# A helical minibinder against CHM2A

This site on CHM2A poses a problem of mixed chemistry: its helices carry a long run of greasy side chains among charged ones that are costly to strip of water. All structures and binding outcomes described here came from computation, not measurement.

Target sequence: MPLEWLFGRKMTPEEMLRKNQRALTKAMRDLDRERTKMEQQEKKIIADIKKMAKMGQMDAVKVMAKDLVRTRRYVKKFIMMRAQIQAVSLKITTLKSQNAMAQAMKGVTRAMMNMNNQNAMAQAMKGVTRAMMNMNK

Starting binder, 65 residues forming two helices: NNGNMSKPEKLKVKIKKIIEKLDEAIDAALSILRRYDALKGSGEVKALIKQMQKLKKIVNEIKKE

Structure prediction before any mutation:
């Protein structure tokens, strides 16, 4: 049961960012797992191409070559994504260890609360009275 | 090869599921970082937003496939 559910408290921006950092790390692990499977499949496709070429099965070679090119393209994209997720995760970790960043994140929390209040005021100023918690009800 | 599970369609479904979860995490992180940048502004946060946008572009390319 989420703590937010129990106490009616929304997560802070720091908690939300940490949750998202963990989600990015999980995505990195999932990408590593699928990349490894694709690299194994790549080796199998290469072996099958050699076999079919020796047998003169050139239509099969053509299909397998297209599959190989597509597989290599995905592997390259997963490597690039993993590298960027890792770079982002390291940067967030480094910034969180700094006292100045911790104070800045507290400021973001306060500013986000103020923005929500300003949005509610803007709705009221536009004559939208429903944001006043259903007073006619 | 190993029976009924090595079809390209099954791999495509797994990739799509990973990409959707990653896309959601990227959007959530960007929302927070953009609010921070708009209020305080920081070279480090701007660089992080750019890195997340680069990742978002790659995710969008894969989603279009």
């Amino acid at each position: 049961m989420p703590l937010e559910w129990l106490f009616g408290r929304k997560m802070t921006p720091e908690e939300m960012l940490r949750k998202n950092q963990r989600a990015l790390t999980k995505a990195m692990r999932d990408l590593d797992r699928e990349r490894t499977k694709m690299e194994q499949q790549e080796k199998k496709i290469i072996a099958d191409i050699k076999k079919m070429a020796k047998m003169g099965q050139m239509d099969a070679v053509k299909v397998m070559a297209k599959d190989l090119v597509r597989t290599r393209r995905y592997v390259k994209k997963f490597i690039m994504m993993r590298a960027q997720i890792q770079a982002v995760s390291l940067k967030i970790t480094t910034l969180k260890s700094q006292n100045a960043m911790a104070q800045a994140m507290k400021g973001v929390t306060r500013a986000m609360m103020n923005m929500n209040n300003q949005n509610a005021m803007a709705q009221a100023m536009k004559g939208v009275t429903r944001a006043m918690m259903n007073m006619n009800k | 090869n190993n029976g009924n599970m090595s079809k390209p369609e099954k791999l495509k479904v797994k990739i799509k599921k990973i990409i959707e979860k990653l896309d959601e995490a990227i959007d959530a992180a960007l929302s927070i970082l953009r609010r921070y940048d708009a209020l305080k502004g920081s070279g480090e946060v701007k660089a992080l937003i750019k890195q997340m946008q680069k990742l978002k572009k790659i995710v969008n390319e894969i989603k279009k496939e």

Each trial mutated the parent sequence, meaning the best binder up to that point, and was compared with it.

## The binder's C-terminal tip

Trial 1 put serine in place of Glu44, which grazed target Lys91 and Leu95, and valine in place of Glu65, which hydrogen-bonded to target Tyr74 and formed a salt bridge with Lys77. Predicted binding was weaker. The binder could not be placed reliably, perhaps because valine can make neither polar bond.

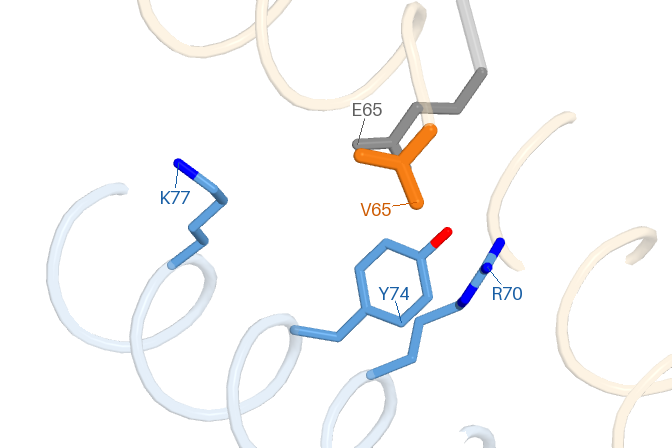
Valine (orange) in place of Glu65 (gray), with target Arg70, Tyr74 and Lys77 in blue. In every panel, a dashed line is a polar contact in that particular model; the description keeps to bonds found in a majority of the models.

Trial 2 combined leucine in place of Ala28, which brushed target Asn20, with proline in place of Glu65, the partner of target Tyr74 and Lys77. The pair was expected to hurt binding. No dependable pose emerged, and either the lost carboxylate or the added bulk at position 28 could have been responsible.

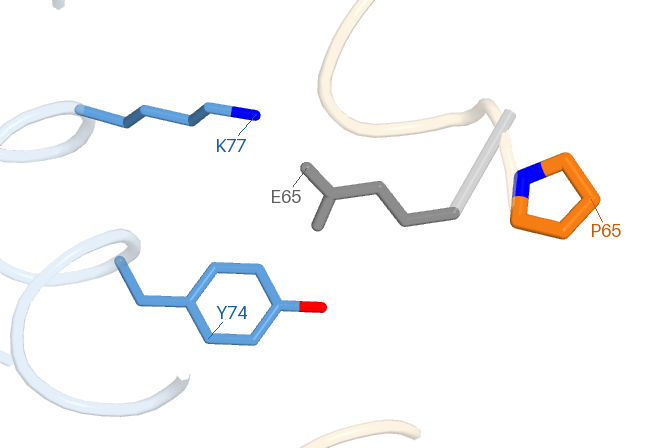
Proline in place of Glu65, with target Tyr74 and Lys77.

## Helix 1 and the binder's tail

Trial 3 placed isoleucine in place of Arg35, which had no consistent target partner. Predicted binding was much stronger, and this became the parent sequence. Ile35 nestled against target Val108, Met121 and Met125, a nonpolar patch that probably suited a hydrocarbon better than a charge.

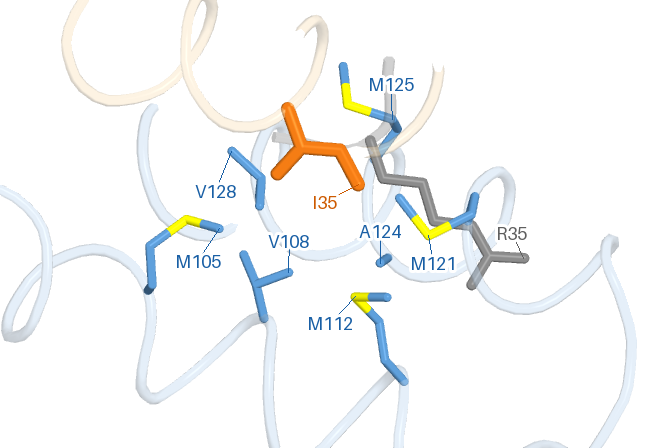
Isoleucine in place of Arg35, with target residues including Val108, Met121 and Met125.

Trial 4 tested alanine in place of Ile32, which rested on target Met16 and Leu17. By the model, this variant was far less likely to bind. Alanine reached the same residues but presumably filled less space, and binder Ile35 lost contact with target Val108.

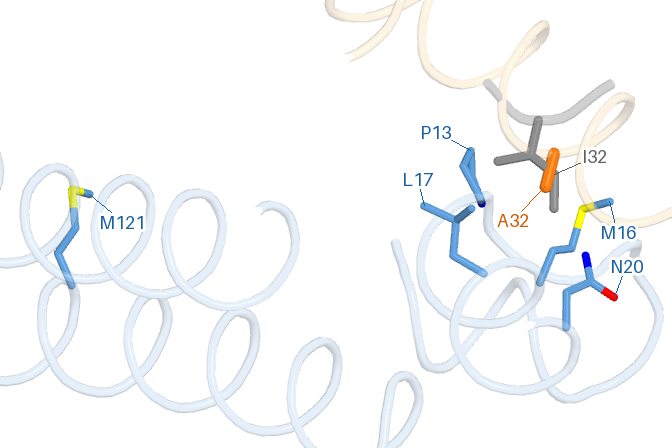
Alanine in place of Ile32, with target Pro13, Met16, Leu17, Asn20 and Met121.

Trial 5 introduced glutamine in place of Leu33, which lay against target Leu17, and leucine in place of Glu65, then salt-bridged to target Arg73 and Lys77. Predicted binding was sharply reduced, with no trustworthy pose. Both mutations plausibly spoiled a chemical match, one nonpolar and one ionic.

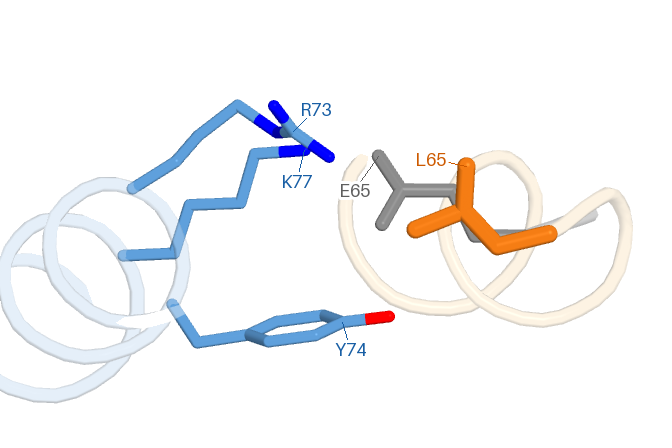
Leucine in place of Glu65, overlaid on the earlier pose, with target Arg73, Tyr74 and Lys77.

Trial 6 tried methionine in place of Ile26, which only skimmed target Leu24. Predicted binding was essentially unchanged. Methionine touched Leu24 just as lightly, suggesting that neither side chain contributed much in this pose, and Ile26 stayed.

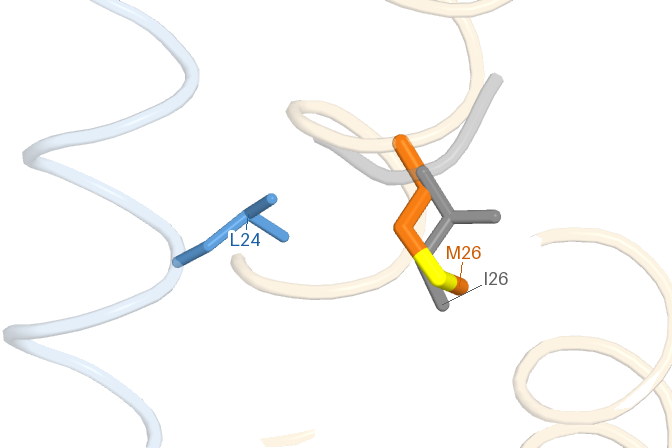
Methionine in place of Ile26, with target Leu24.

Trial 7 paired glutamate in place of Pro8, which grazed target Gln41, with glutamine in place of Ile18, which sat against target Ala27, Asp30 and Leu31. Together they were predicted to diminish binding greatly. The pose was uncertain; a polar amide facing target Leu31 was a plausible cause, though it was not tested alone.

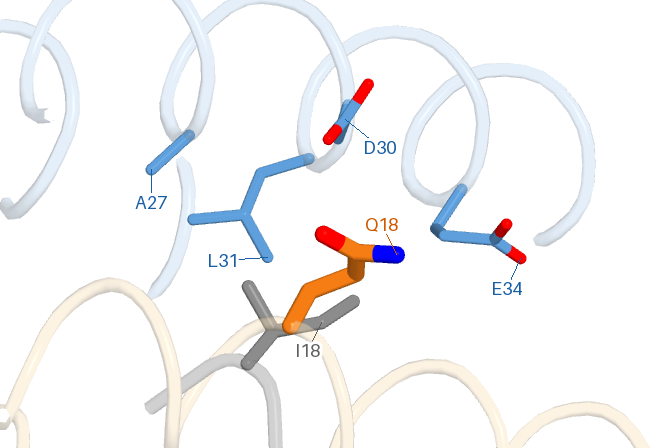
Glutamine in place of Ile18, with target Ala27, Asp30, Leu31 and Glu34.

## The C-terminal ends of both helices

Trial 8 put threonine in place of Lys40, which lacked a stable target contact, and leucine in place of Ile62, which touched target Lys77, Phe78 and Met81. Predicted binding was greatly improved, and both mutations joined Ile35 in the parent sequence. The binder shifted: Thr40 met target Met101, Leu62 leaned on target Lys77, and binder Lys17 and Ile18 reached target Glu34. The gain may have come from this overall reseating and could not be assigned to either mutation.

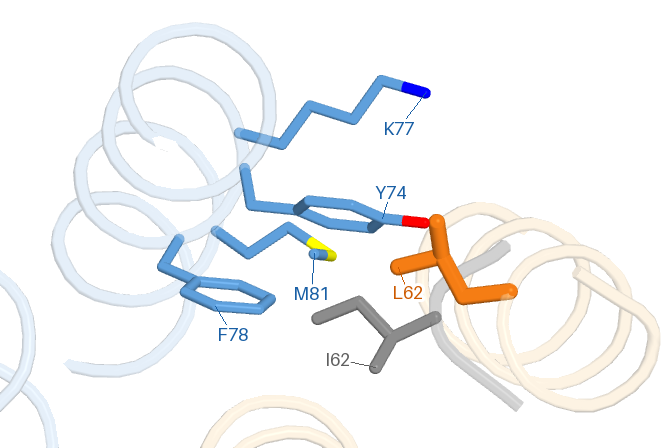
Leucine in place of Ile62, with target Tyr74, Lys77, Phe78 and Met81.

Trial 9 tested alanine in place of Leu62, the neighbor of target Lys77. This was expected to hurt binding badly. Ala62 touched target Met81 in a changed pose, and binder Ile18 left target Glu34 and Met38. Leucine's reach may have helped hold the helices in register.

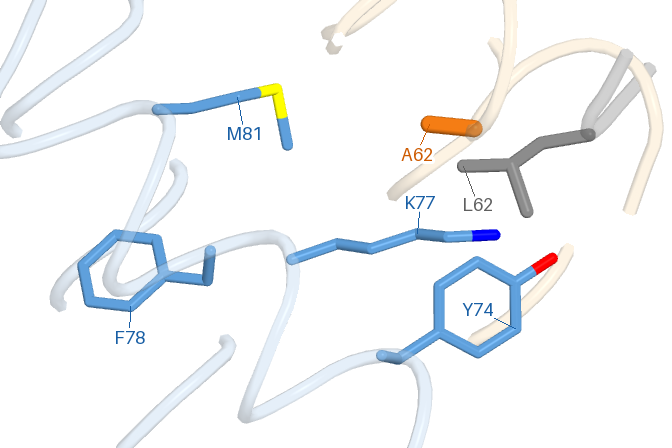
Alanine in place of Leu62, with target Tyr74, Lys77, Phe78 and Met81.

## The long face of helix 1

Trial 10 introduced tyrosine in place of Ala28, which fitted against target Ala23 and Leu24, and tryptophan in place of Leu33, which contacted target Ile92. Predicted binding was much weaker. Trp33 spread over target Leu17, Ile92, Leu95 and Met101, while Tyr28 only brushed target Met16. The large rings probably displaced the helix, since binder Ile18 lost target Met38 and Phe78.

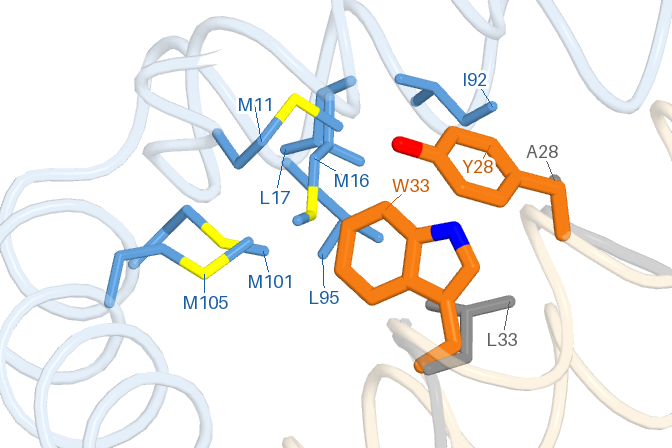
Tyrosine in place of Ala28 and tryptophan in place of Leu33, with the old binder overlaid on the new pose and target residues including Met16, Leu17 and Ile92.

Trial 11 tried phenylalanine in place of Lys21, which touched target Leu31 and formed a salt bridge with Asp30, but lay near the target's positive Lys26. Predicted binding held about level, and Lys21 stayed. The ring lay across target Asp30, Leu31 and Glu34, where packing and relief of repulsion may have offset the lost bridge.

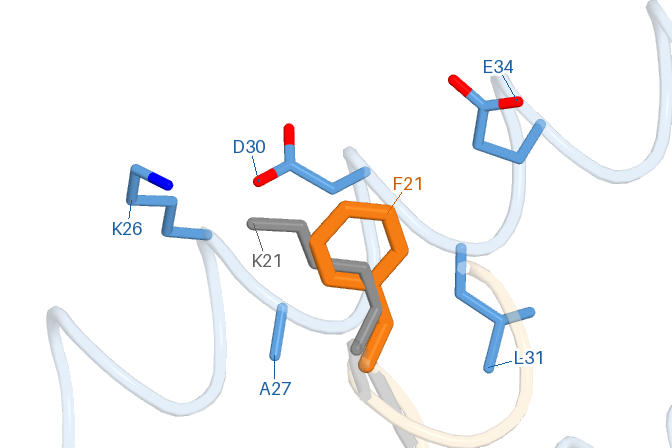
Phenylalanine in place of Lys21, with target Lys26, Ala27, Asp30, Leu31 and Glu34.

Trial 12 put leucine in place of Tyr36, which contacted target Leu17, Leu95, Lys96 and Met101. The model found the variant about as likely to bind, and Tyr36 was retained. Leucine kept the nonpolar partners, suggesting that the ring and hydroxyl were dispensable.

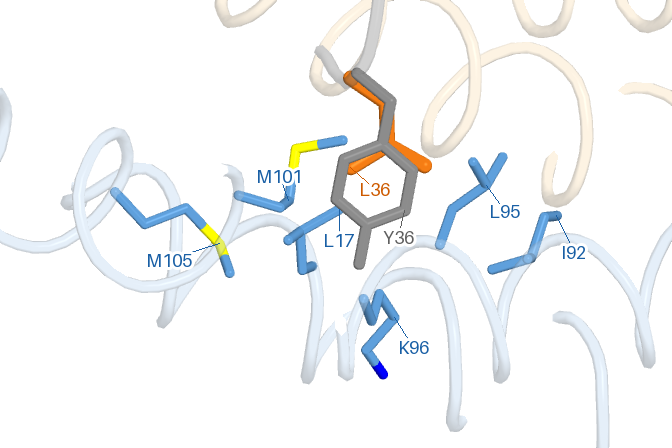
Leucine in place of Tyr36, with target residues including Leu17, Leu95, Lys96 and Met101.

Trial 13 tested tryptophan in place of Leu11, which rested on target Arg70. The mutation was predicted to diminish binding severely. Trp11 settled on target Met38, and the displaced binder brought its Lys14 near target Lys37, a like charge. The ring may have been too large for the earlier arrangement.

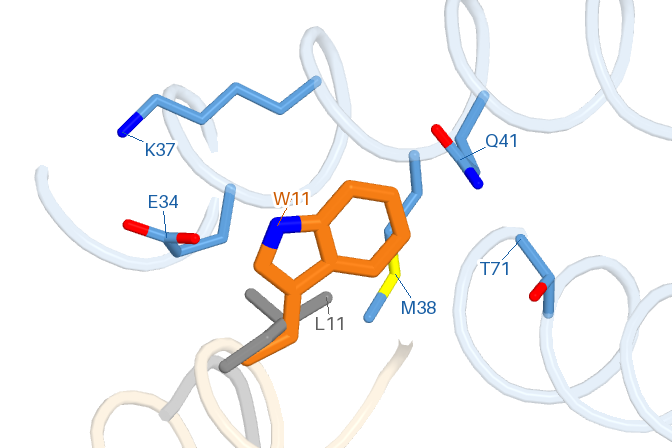
Tryptophan in place of Leu11, with the old binder overlaid on the new pose and target residues including Lys37 and Met38.

Trial 14 combined alanine in place of Leu22, which sat among target Leu31, Phe78 and Met81, with asparagine in place of Ala28, beside target Ala23 and Leu24. Predicted binding was reduced. In a shifted pose, Ala22 only grazed target Leu24, Ala27 and Met81, while Asn28 hydrogen-bonded to target Asn20. That bond apparently did not repay the lost packing.

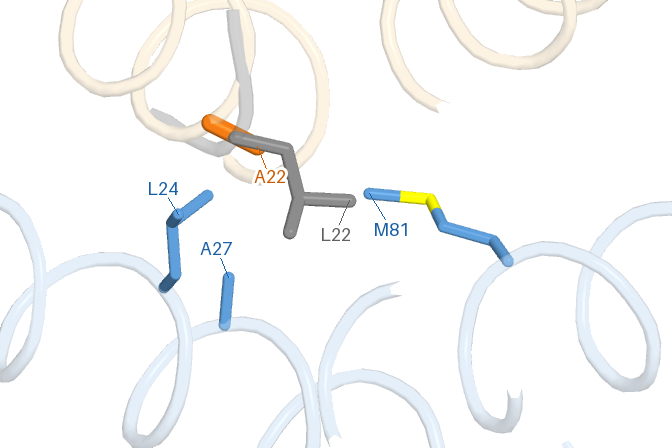
Alanine in place of Leu22, with the old binder overlaid on the new pose and target Leu24, Ala27 and Met81.

Trial 15 put asparagine in place of Leu22, facing the same cluster, and phenylalanine in place of Leu33, next to target Ile92. Binding was far less likely by the model, which gave no reliable pose. An amide probably suited the greasy cluster poorly, although bulk at position 33 may also have mattered.

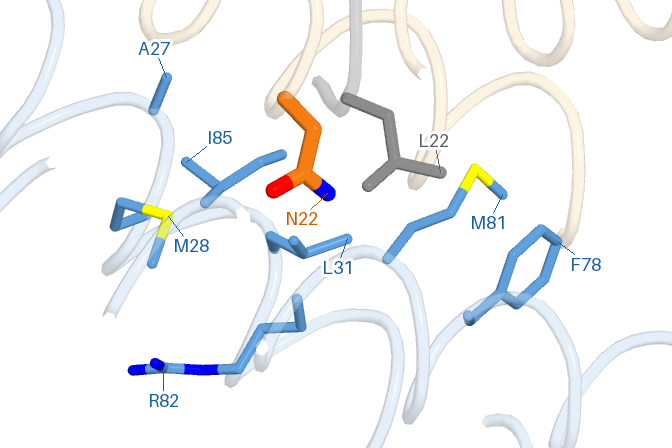
Asparagine in place of Leu22, overlaid on the earlier pose, with target residues including Leu31, Phe78 and Met81.

## Helix 2 beside target Lys77

Trial 16 tried phenylalanine in place of Leu62, which leaned on target Lys77. Predicted binding was weaker. The ring reached target Tyr74, Lys77, Phe78 and Met81, but the binder moved, separating its Ile15 from target Tyr74 and its Lys17 and Ile18 from target Glu34. Broader local contact seemingly came at the expense of helix 1.

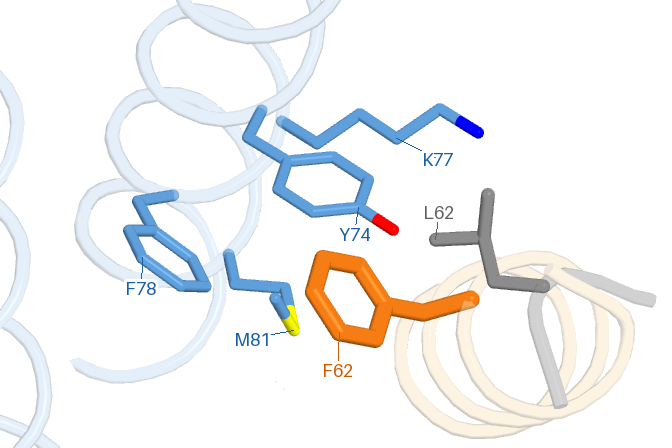
Phenylalanine in place of Leu62, with target Tyr74, Lys77, Phe78 and Met81.

## The whole interface

The best design came from trial 8, with isoleucine in place of Arg35, threonine in place of Lys40 and leucine in place of Ile62. Its predicted binding was much stronger than the starting binder's, and its interface was modelled with confidence.

Final sequence: NNGNMSKPEKLKVKIKKIIEKLDEAIDAALSILRIYDALTGSGEVKALIKQMQKLKKIVNELKKE

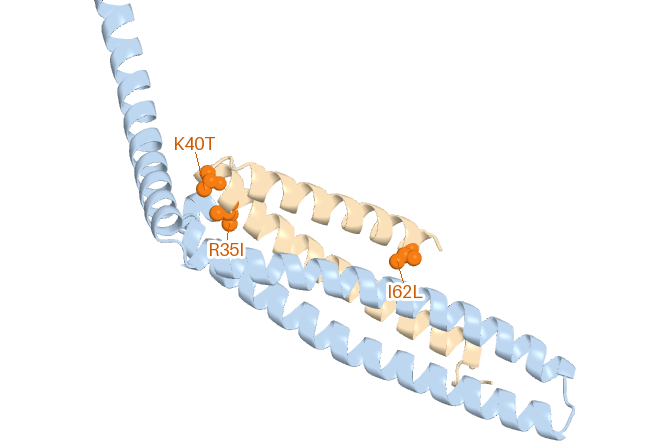
The final complex, with the target pale blue, the binder pale orange and side chains that differ from the start as orange spheres.

The predictions favored a long stripe of medium-sized nonpolar side chains. Binder Ile18 and Leu22 covered target Leu31 and Phe78, binder Ile32 and Ile35 gathered around target Leu17, and binder Tyr36, Leu39 and Thr40 met target Met101. On helix 2, Met52, Leu55 and Ile58 followed the target from Met81 to Val88, and leucine suited position 62 better than alanine or phenylalanine. Binder positions 21, 26 and 36 tolerated the replacements tried.

The predictions disfavored arginine at binder position 35, alanine at 32 and tryptophan at 11. With less certainty, because the mutations came in pairs, they also argued against polar residues at 18 or 22, shrinking 22, enlarging 28, placing aromatic or polar residues at 33, and removing Glu65. Above all, they favored side chains that filled their sites without pushing the rest of the binder out of position.